# Design review: a minibinder for NAD(P)H-dependent FMN reductase

The target is NAD(P)H-dependent FMN reductase from Hyphomicrobiales.

Target sequence: MAIRVLVLPGSLSSGSLNTRLAAAATKTLALRGAEVTRVSLGDYPLPFYEGDVDLRGGVPEKARALARQLRAHDAVLIVSPEDNAGIPAVLKNAIDWMGREDVKSFRDRVFALASASSDPFGGLCGLLALRQVLEASALGALVIPEHFLLPDAENAFDEREELKDRTASRRLDGVLQALMQRGAALKLARES

Starting binder sequence: RRFTPEEQERIRRFVRERAAAHAERNGGDGRLVFYLPEADGIVFDIEATPEKIERYLERLFRR

Modelled complex:
């Protein structure tokens, strides 16, 4: 039974470290038998979120489309940079809109988090902030404890866009396997 | 790297079926990525619109 995995980069830049990490993770997931959808937040332009906004006309269509992506998948990998020790504004804005549309989109899925950074901490602070937002009772996402941090990432990729360091590659693979296993288990439990 | 006509038709069927399911489940957004052992172990990474799928398949089979 092939599970469906959504890969969501938290950056708009096509050449960014996290876009490259997302692509490498996507290939690994596919080779292990997942059916992967990789999206770009640039395809989902959203207005600046305000919690007091009048929604008599509903949430923006792109917010509904993005929430639909979550619902279409058994597991989600978010690959996000850290901006000022936190979640990038574009990613947080998307999460806020998706939560306004339908919080069930978060609760019925398993999440894993990854980050690449040029600094030695690999995006840890941003990843922890993102975990807090997702796991909060308002969204209630199931985030696996395994995460992937890629510090000093500027030269981490080879000419094939794969991780040069075999230990890092095995760590990434371990996180992705855990995501697929937990996603499959949750899917089976829902269907029982 | 040459596929027989039978292999080509089987690959077209697999890709089209997955793309149709993707469109039904989520509107066809994003890039659809999957591994197909029957295609010499190729990882497909495509925009899942009908036009781009057919263009991708045409390029794949002319190699």
């Amino acid at each position: 039974m092939a599970i469906r995995v959504l890969v969501l980069p938290g950056s708009l830049s096509s050449g960014s470290l996290n876009t490259r990490l997302a692509a490498a993770a996507t290939k690994t997931l596919a080779l292990r038998g997942a059916e992967v959808t990789r999206v770009s937040l640039g395809d989902y332009p959203l207005p600046f979120y305000e919690g007091d906004v009048d929604l008599r006309g509903g949430v923006p269509e792109k917010a509904r489309a993005l929430a639909r992506q979550l619902r279409a998948h058994d597991a989600v990998l978010i690959v996000s940079p850290e901006d000022n020790a936190g979640i990038p504004a574009v990613l947080k804005n998307a999460i806020d809109w998706m939560g306004r549309e339908d919080v069930k989109s978060f609760r019925d899925r398993v999440f894993a988090l990854a980050s690449a950074s040029s600094d030695p901490f690999g995006g840890l602070c941003g990843l922890l902030a993102l975990r807090q937002v997702l796991e909060a009772s308002a969204l209630g996402a199931l985030v696996i404890p395994e995460h992937f941090l890629l510090p000093d990432a500027e030269n981490a990729f080879d000419e094939r866009e794969e991780l040069k360091d075999r230990t890092a590659s095995r760590r990434l693979d371990g996180v992705l396997q855990a995501l697929m296993q937990r996603g499959a288990a949750l899917k089976l439990a829902r269907e029982s | 790297r040459r596929f027989t006509p039978e292999e080509q038709e089987r690959i077209r069927r697999f890709v089209r079926e997955r793309a149709a399911a993707h469109a039904e489940r989520n509107g066809g957004d994003g890039r659809l990525v999957f591994y197909l052992p029957e295609a010499d172990g190729i990882v497909f990474d495509i925009e899942a619109t009908p036009e781009k799928i057919e263009r991708y398949l045409e390029r794949l089979f002319r190699r």

All structures and effects on binding described here are computed predictions, not measurements.

## Design 1: binder positions 25 and 33

The starting binder, which is the first template, receives tryptophan in place of Arg25 and histidine in place of Val33. Arg25, on the first helix, forms a salt bridge with target Glu35 and lies against the like-charged target Arg4. Val33, on the first strand, rests on target Thr26 and pairs backbones with target Val36.

This mutant should bind the target far less avidly than the template. Trp25 lies against the target's Arg4, Ala72 and His73, while His33 keeps valine's contacts and adds target Arg38. The added surface may not repay the lost salt bridge, though either mutation could be responsible.

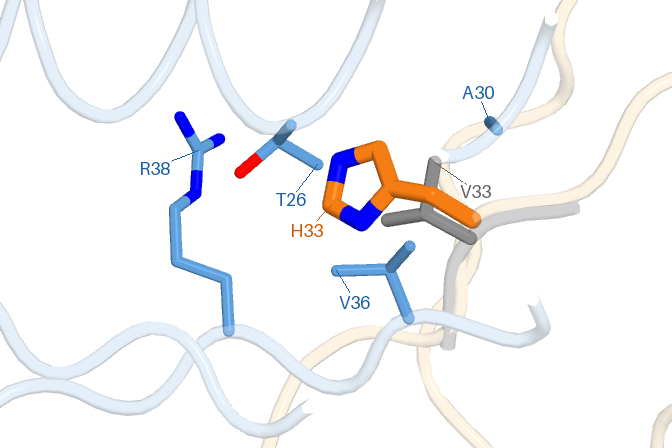
Histidine (new side chain, orange) in place of binder Val33 (old side chain, gray), with target Thr26, Ala30, Val36 and Arg38 in blue. Here and below, any dashes link polar atoms that lie close in one sampled model; the description keeps to bonds found in a majority of the models.

## Design 2: binder positions 18 and 31

Asparagine goes in place of Arg18, a helix residue that only grazes target Glu35, and histidine in place of Arg31. On the first strand, Arg31 hydrogen-bonds backbone to backbone with target Arg38, bringing their positive charges close.

On this prediction, the mutations would make binding much weaker. His31 keeps the backbone bond and leans on target Arg38, but Asn18 makes no lasting contact, and binder Leu32 leaves target Glu35. Removing a positive charge near that glutamate may be costly.

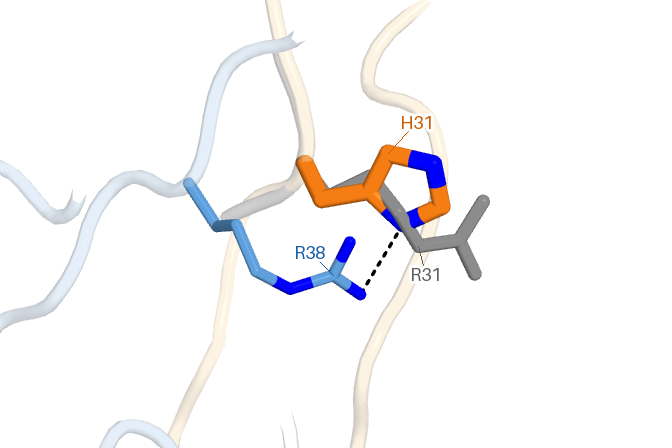
Histidine in place of binder Arg31, with target Arg38.

## Design 3: binder positions 25 and 43

This design has tyrosine in place of both Arg25, the partner of target Glu35, and Val43, which sits on the second strand against target Leu31.

The pair is predicted to be strongly unfavorable for binding. The binder cannot be placed reliably, so its contacts are unknown. Losing the salt bridge or crowding the leucine could each contribute.

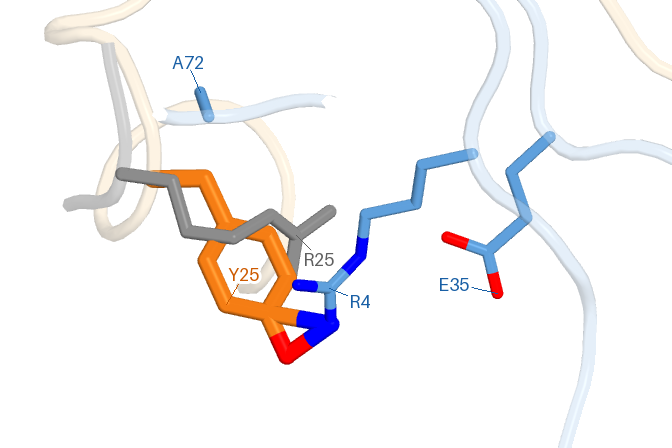
Tyrosine in place of binder Arg25, with target Arg4, Glu35 and Ala72.

## Design 4: binder positions 26 and 43

Two changes are made to the binder: isoleucine in place of Asn26 and leucine in place of Val43. Asn26, on the first helix, hydrogen-bonds to target Gln69 and touches target Ala72, while Val43 meets target Leu31.

The predicted outcome for binding is a large decline. Ile26 touches Gln69 without the hydrogen bond, Leu43 shifts to target Lys27, and binder His22 loses its packing against target Thr37. The longer leucine may fit poorly where valine sat, but its effect is not isolated.

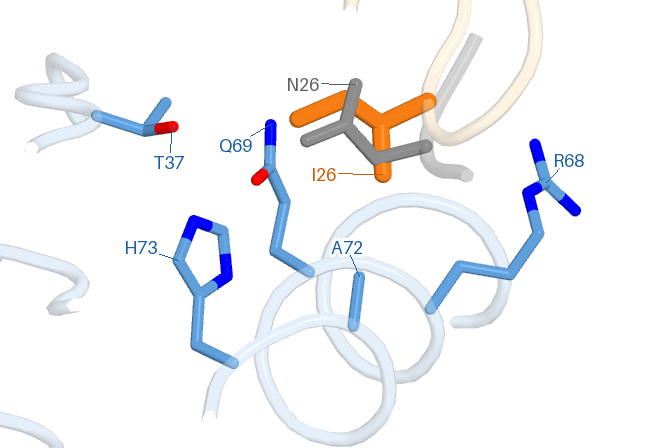
Isoleucine in place of binder Asn26, with target Thr37, Arg68, Gln69, Ala72 and His73.

## Design 5: binder positions 18 and 25

The mutations are histidine in place of Arg18 and methionine in place of Arg25. The first arginine brushes target Glu35, and the second forms an ion pair with it.

This mutant should bind much less avidly than the template. No dependable binding geometry emerges. Methionine keeps much of arginine's reach without its charge, and histidine is mostly neutral, so the glutamate probably loses its counter-charges.

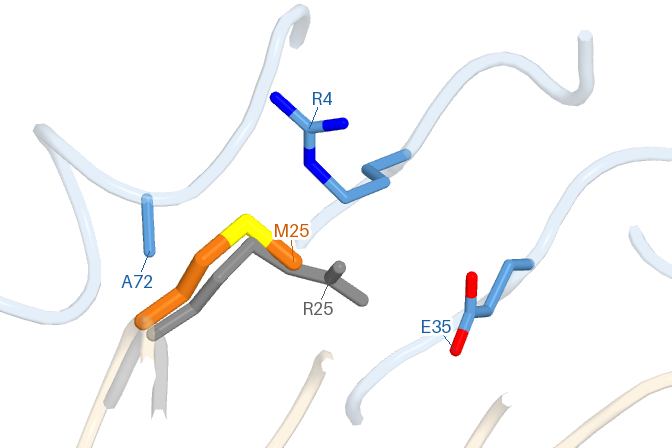
Methionine in place of binder Arg25, with target Arg4, Glu35 and Ala72.

## Design 6: binder positions 32 and 33

The first strand takes lysine in place of Leu32, which lies against target Glu35, and aspartate in place of Val33, which meets the target's Thr26 and Val36.

On this prediction, the pair would make binding far weaker. The binder's position becomes uncertain. Aspartate is a poor strand former, and charged groups are costly to bury, so the pairing between binder and target strands may suffer.

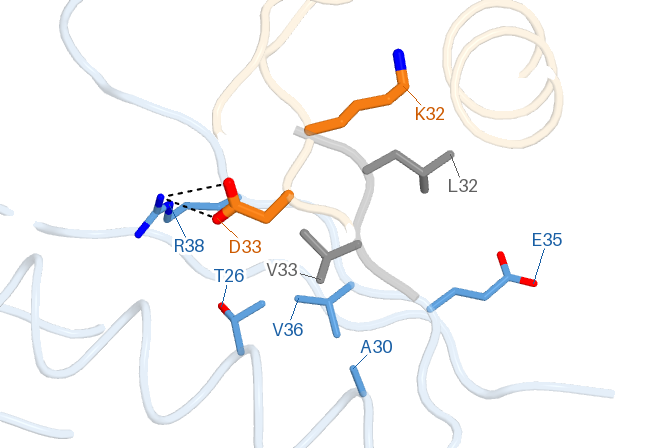
Lysine in place of binder Leu32 and aspartate in place of Val33, with target Thr26, Ala30, Glu35, Val36 and Arg38.

## Design 7: binder positions 25 and 32

Here asparagine stands in place of Arg25 and phenylalanine in place of Leu32. Both original residues engage target Glu35, one by charge and one by packing.

The combination is expected to be highly unfavorable for binding, and the modelled complex is too uncertain to show contacts. Aromatic, aliphatic and polar replacements for Arg25 have now all accompanied large losses. That suggests its charge matters, although each came with a second mutation.

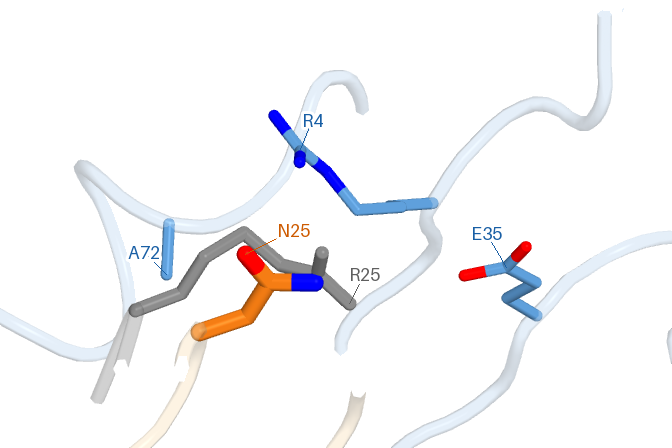
Asparagine in place of binder Arg25, with target Arg4, Glu35 and Ala72.

## Design 8: binder positions 18 and 34

The binder gets methionine in place of Arg18, which skims target Glu35, and valine in place of Phe34, a first-strand residue in faint contact with the target's Ala30 and Ala34.

The predicted outcome for binding is a steep decline, with no trustworthy placement of the binder. Such light contacts do not explain it. The charge at position 18 may matter, or the phenylalanine may support the binder's own fold.

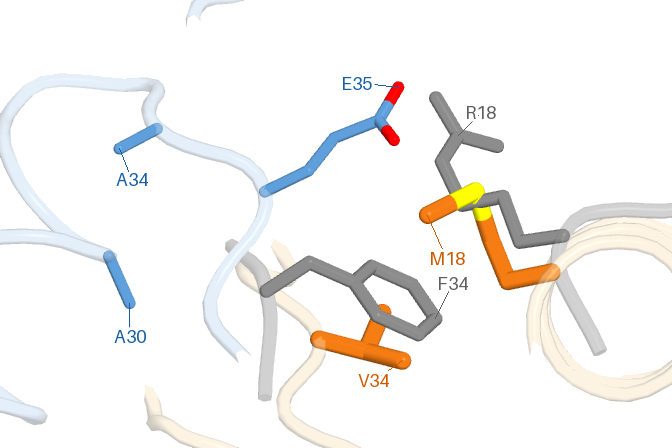
Methionine in place of binder Arg18 and valine in place of Phe34, with target Ala30, Ala34 and Glu35.

## Design 9: binder positions 31 and 34

Methionine goes in place of Arg31, the backbone partner of target Arg38, and tyrosine in place of Phe34, which just reaches the target's Ala30 and Ala34.

This mutant should bind far less avidly than the template. The prediction settles on no clear arrangement, leaving the cause open. Removing the like charge beside target Arg38 is apparently not enough to offset whatever these mutations cost.

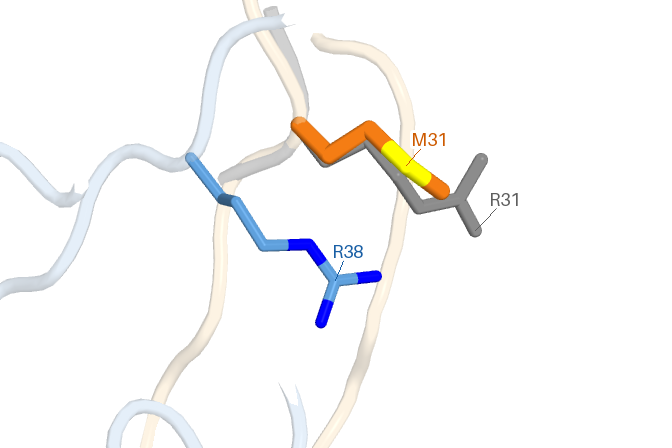
Methionine in place of binder Arg31, with target Arg38.

## Design 10: binder positions 22 and 29

This design puts asparagine in place of both His22 and Asp29. His22, on the first helix, rests on target Thr37. Asp29, in the following loop, lies against target Tyr44 and hydrogen-bonds to it.

On this prediction, the mutations would make binding weaker. Asn22 hardly reaches the threonine, and Asn29 trades the tyrosine for a backbone hydrogen bond with target Gln69. The histidine ring probably covers more surface, and a carboxylate likely accepts the tyrosine's hydroxyl better than an amide does.

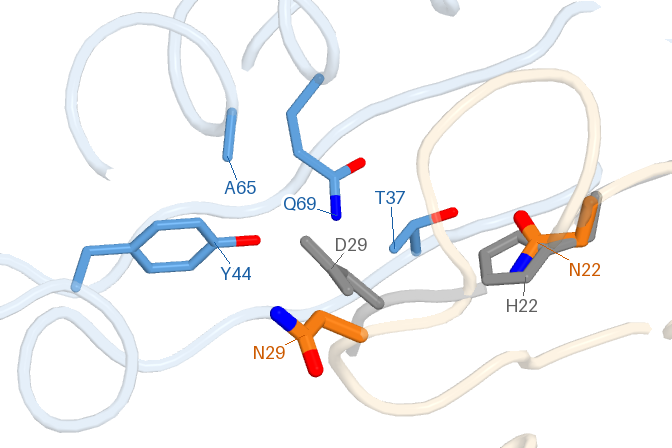
Asparagine in place of binder His22 and Asp29, with target Thr37, Tyr44, Ala65 and Gln69.

## Design 11: binder positions 34 and 35

The first strand receives tyrosine in place of Phe34 and phenylalanine in place of Tyr35. Phe34 grazes the target's Ala30 and Ala34, and Tyr35 leans on target Leu31.

The exchange is predicted to be unfavorable for binding. Phe35 still meets the leucine, and Tyr34 adds only a faint touch on target Glu35. These contacts do not account for the loss, though a hydroxyl at position 34 might disturb packing within the binder.

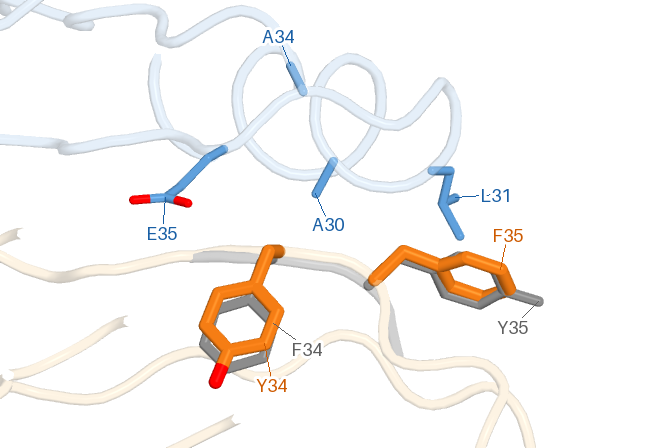
Tyrosine in place of binder Phe34 and phenylalanine in place of Tyr35, with target Ala30, Leu31, Ala34 and Glu35.

## Design 12: binder positions 26 and 31

Two changes are made: threonine in place of Asn26, which bonds to target Gln69 and touches target Ala72, and isoleucine in place of Arg31, which pairs with target Arg38.

The predicted outcome for binding is essentially no change, so the template stays. Thr26 keeps only the packing against Gln69, Ile31 preserves the backbone bond without the charge repulsion, and binder His22 gains a hydrogen bond to target Thr37. Asparagine's hydrogen bond seems dispensable, although gains and losses may be cancelling.

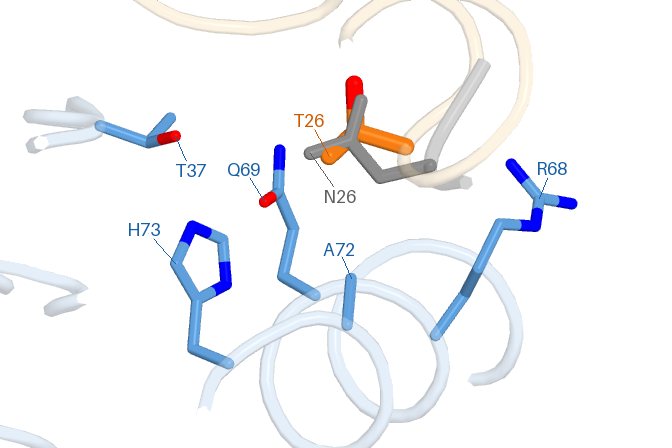
Threonine in place of binder Asn26, with target Thr37, Arg68, Gln69, Ala72 and His73.

## Design 13: binder positions 31 and 34

The mutations are glycine in place of Arg31, opposite target Arg38, and valine in place of Phe34, beside the target's Ala30 and Ala34.

This mutant should bind much less avidly than the template, and its docking is unresolved. Flexible glycine may loosen the strand, while valine may leave a gap where the ring sat.

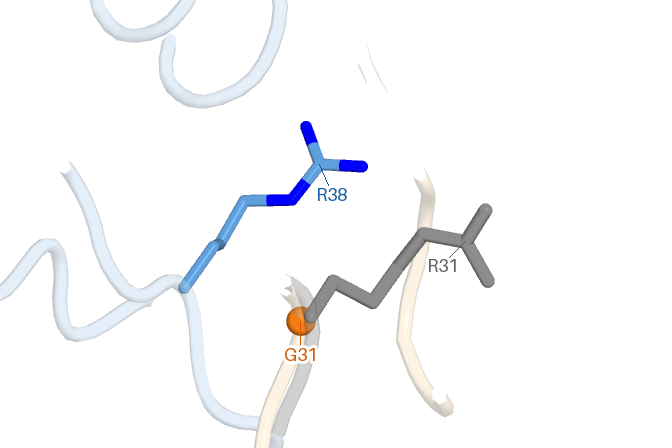
Glycine in place of binder Arg31, with target Arg38.

## Design 14: binder positions 26 and 35

Threonine goes in place of Asn26, which contacts the target's Gln69 and Ala72, and alanine in place of Tyr35, which lies against target Leu31.

On this prediction, the mutations would make binding stronger, and this design becomes the template. Thr26 rests on Gln69, and Ala35 just reaches target Ala30. Binder Asp29 gains a backbone hydrogen bond with Gln69, and binder Val43 now meets Ala30. Smaller side chains may let the binder settle closer. Threonine's neutral showing in design 12 hints at a role for alanine, but neither mutation is tested alone.

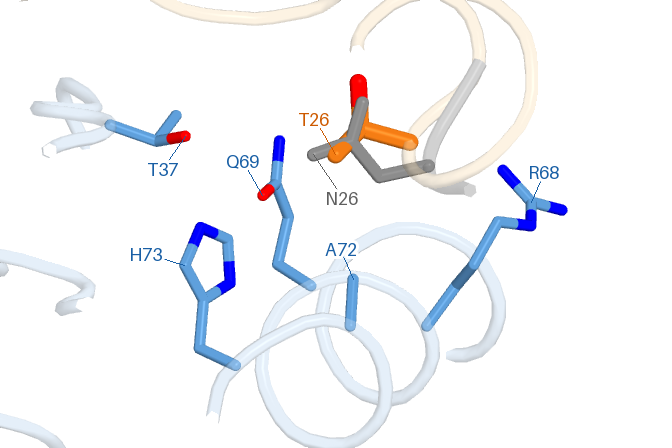
Threonine in place of binder Asn26, with target Thr37, Arg68, Gln69, Ala72 and His73.

## Design 15: binder positions 29 and 41

The template, now carrying Thr26 and Ala35, takes glutamate in place of Asp29 and asparagine in place of Gly41. Asp29 bonds to the target's Tyr44 and Gln69, while Gly41, on the second strand, brushes target Leu31.

The pair is predicted to be about neutral for binding and is not kept. Both new residues reproduce the old contacts, probably helped at position 29 by the retained carboxylate. Binder Ala35 gains contact with target Leu31, while binder His22, Val33 and Val43 each lose some packing.

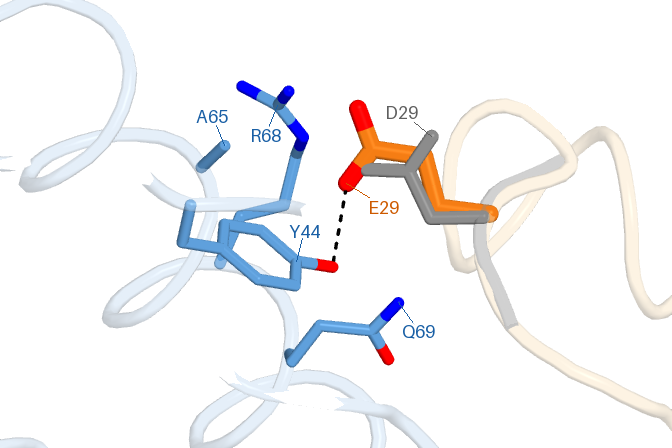
Glutamate in place of binder Asp29, with target Tyr44, Ala65, Arg68 and Gln69.

## Design 16: binder positions 18 and 23

Two changes are made to the first helix: lysine in place of Arg18, which only grazes target Glu35, and arginine in place of Ala23, which has no stable contact with the target.

The predicted outcome for binding is an improvement, and both mutations enter the template. Lys18 forms a salt bridge with Glu35, while Arg23 stays clear of the target. Some packing is lost between binder Val33 and target Val36, and between binder Val43 and target Ala30. The salt bridge is a plausible cause, consistent with the losses in designs lacking a positive charge here, but Arg23 could contribute indirectly.

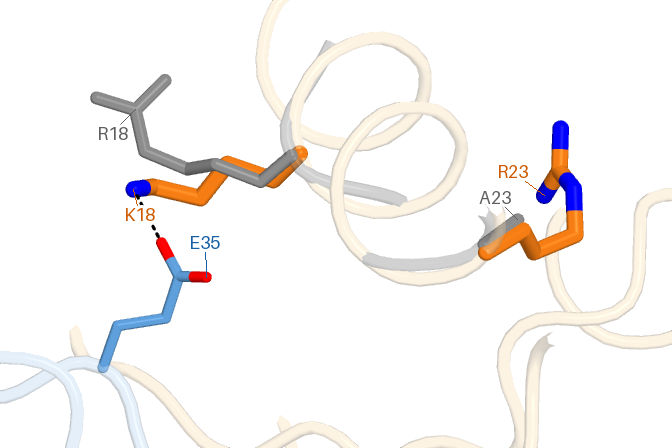
Lysine in place of binder Arg18 and arginine in place of Ala23, with target Glu35.

## Design 17: binder positions 29 and 31

This design has glutamate in place of Asp29, the partner of the target's Tyr44 and Gln69, and isoleucine in place of Arg31, which faces target Arg38.

The mutant should bind less avidly than the template. Glu29 keeps aspartate's contacts, and Ile31 keeps the backbone bond while removing the like charge, so the contacts offer no explanation. Each mutation appeared earlier in a neutral design, which suggests that their effects depend on context.

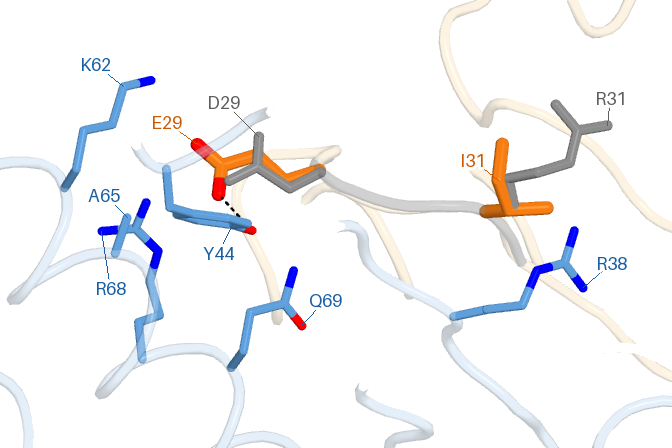
Glutamate in place of binder Asp29 and isoleucine in place of Arg31, with target Arg38, Tyr44, Lys62, Ala65, Arg68 and Gln69.

## Design 18: binder positions 29 and 34

Glutamate goes in place of Asp29, which contacts the target's Tyr44 and Gln69, and valine in place of Phe34, which skims the target's Ala30 and Ala34.

On this prediction, binding would be far weaker. Glu29 hydrogen-bonds to both partners but no longer lies against the tyrosine, and Val34 loses touch with the target. Binder Arg25 shifts toward the target's Thr37, Ala72 and His73, while binder His22 and Thr26 lose their packing. Every design replacing Phe34 fares worse, so the ring may hold the binding face in shape.

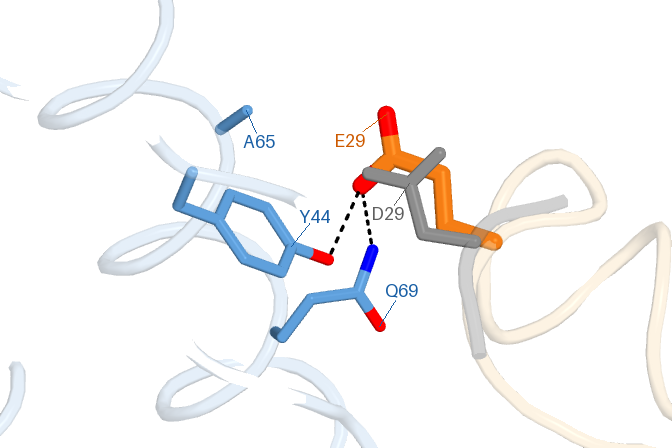
Glutamate in place of binder Asp29, with target Tyr44, Ala65 and Gln69.

## The best design and what the target wants

Design 16 is the best overall and is predicted to bind far better than the starting binder. It carries lysine in place of Arg18, arginine in place of Ala23, threonine in place of Asn26 and alanine in place of Tyr35.

Final binder sequence: RRFTPEEQERIRRFVREKAAAHRERTGGDGRLVFALPEADGIVFDIEATPEKIERYLERLFRR

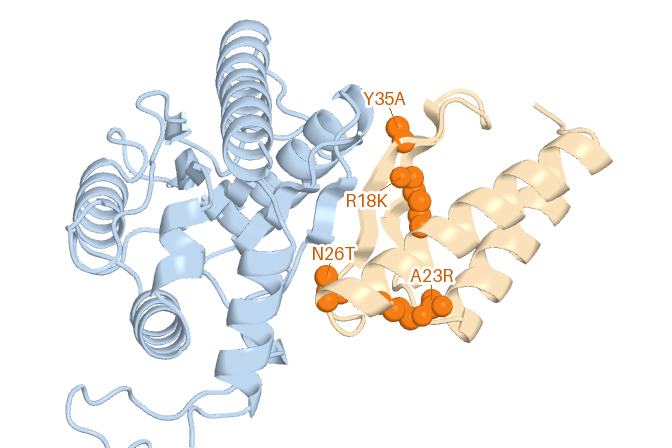
The whole final complex, with the target pale blue, the binder pale orange and the side chains that differ from the start as orange spheres.

In the confidently modelled final complex, binder Arg31 and Val33 pair backbones with the target's Arg38 and Val36. Around that pairing, the predictions favor complementary charges: binder Lys18 and Arg25 for target Glu35, and binder Asp45, never varied, for target Arg38. They also favor binder His22 against target Thr37 and a carboxylate at position 29, preferably aspartate, for target Tyr44.

Elsewhere the predictions favor modest side chains. Binder Thr26 rests on target Gln69 and makes a backbone hydrogen bond with target Arg68. Binder Leu32 and Val33 cover the target's Glu35 and Thr26, respectively, and binder Ala35 and Val43 both meet target Leu31.

Because mutations came in pairs, the cautions for individual binder positions are inferences. The predictions argue against removing the positive charge at 18 or 25, placing charges at 32 and 33, enlarging Val43, or replacing Phe34, however light its contact. They show no gain from removing Arg31, despite the like charge it faces on the target.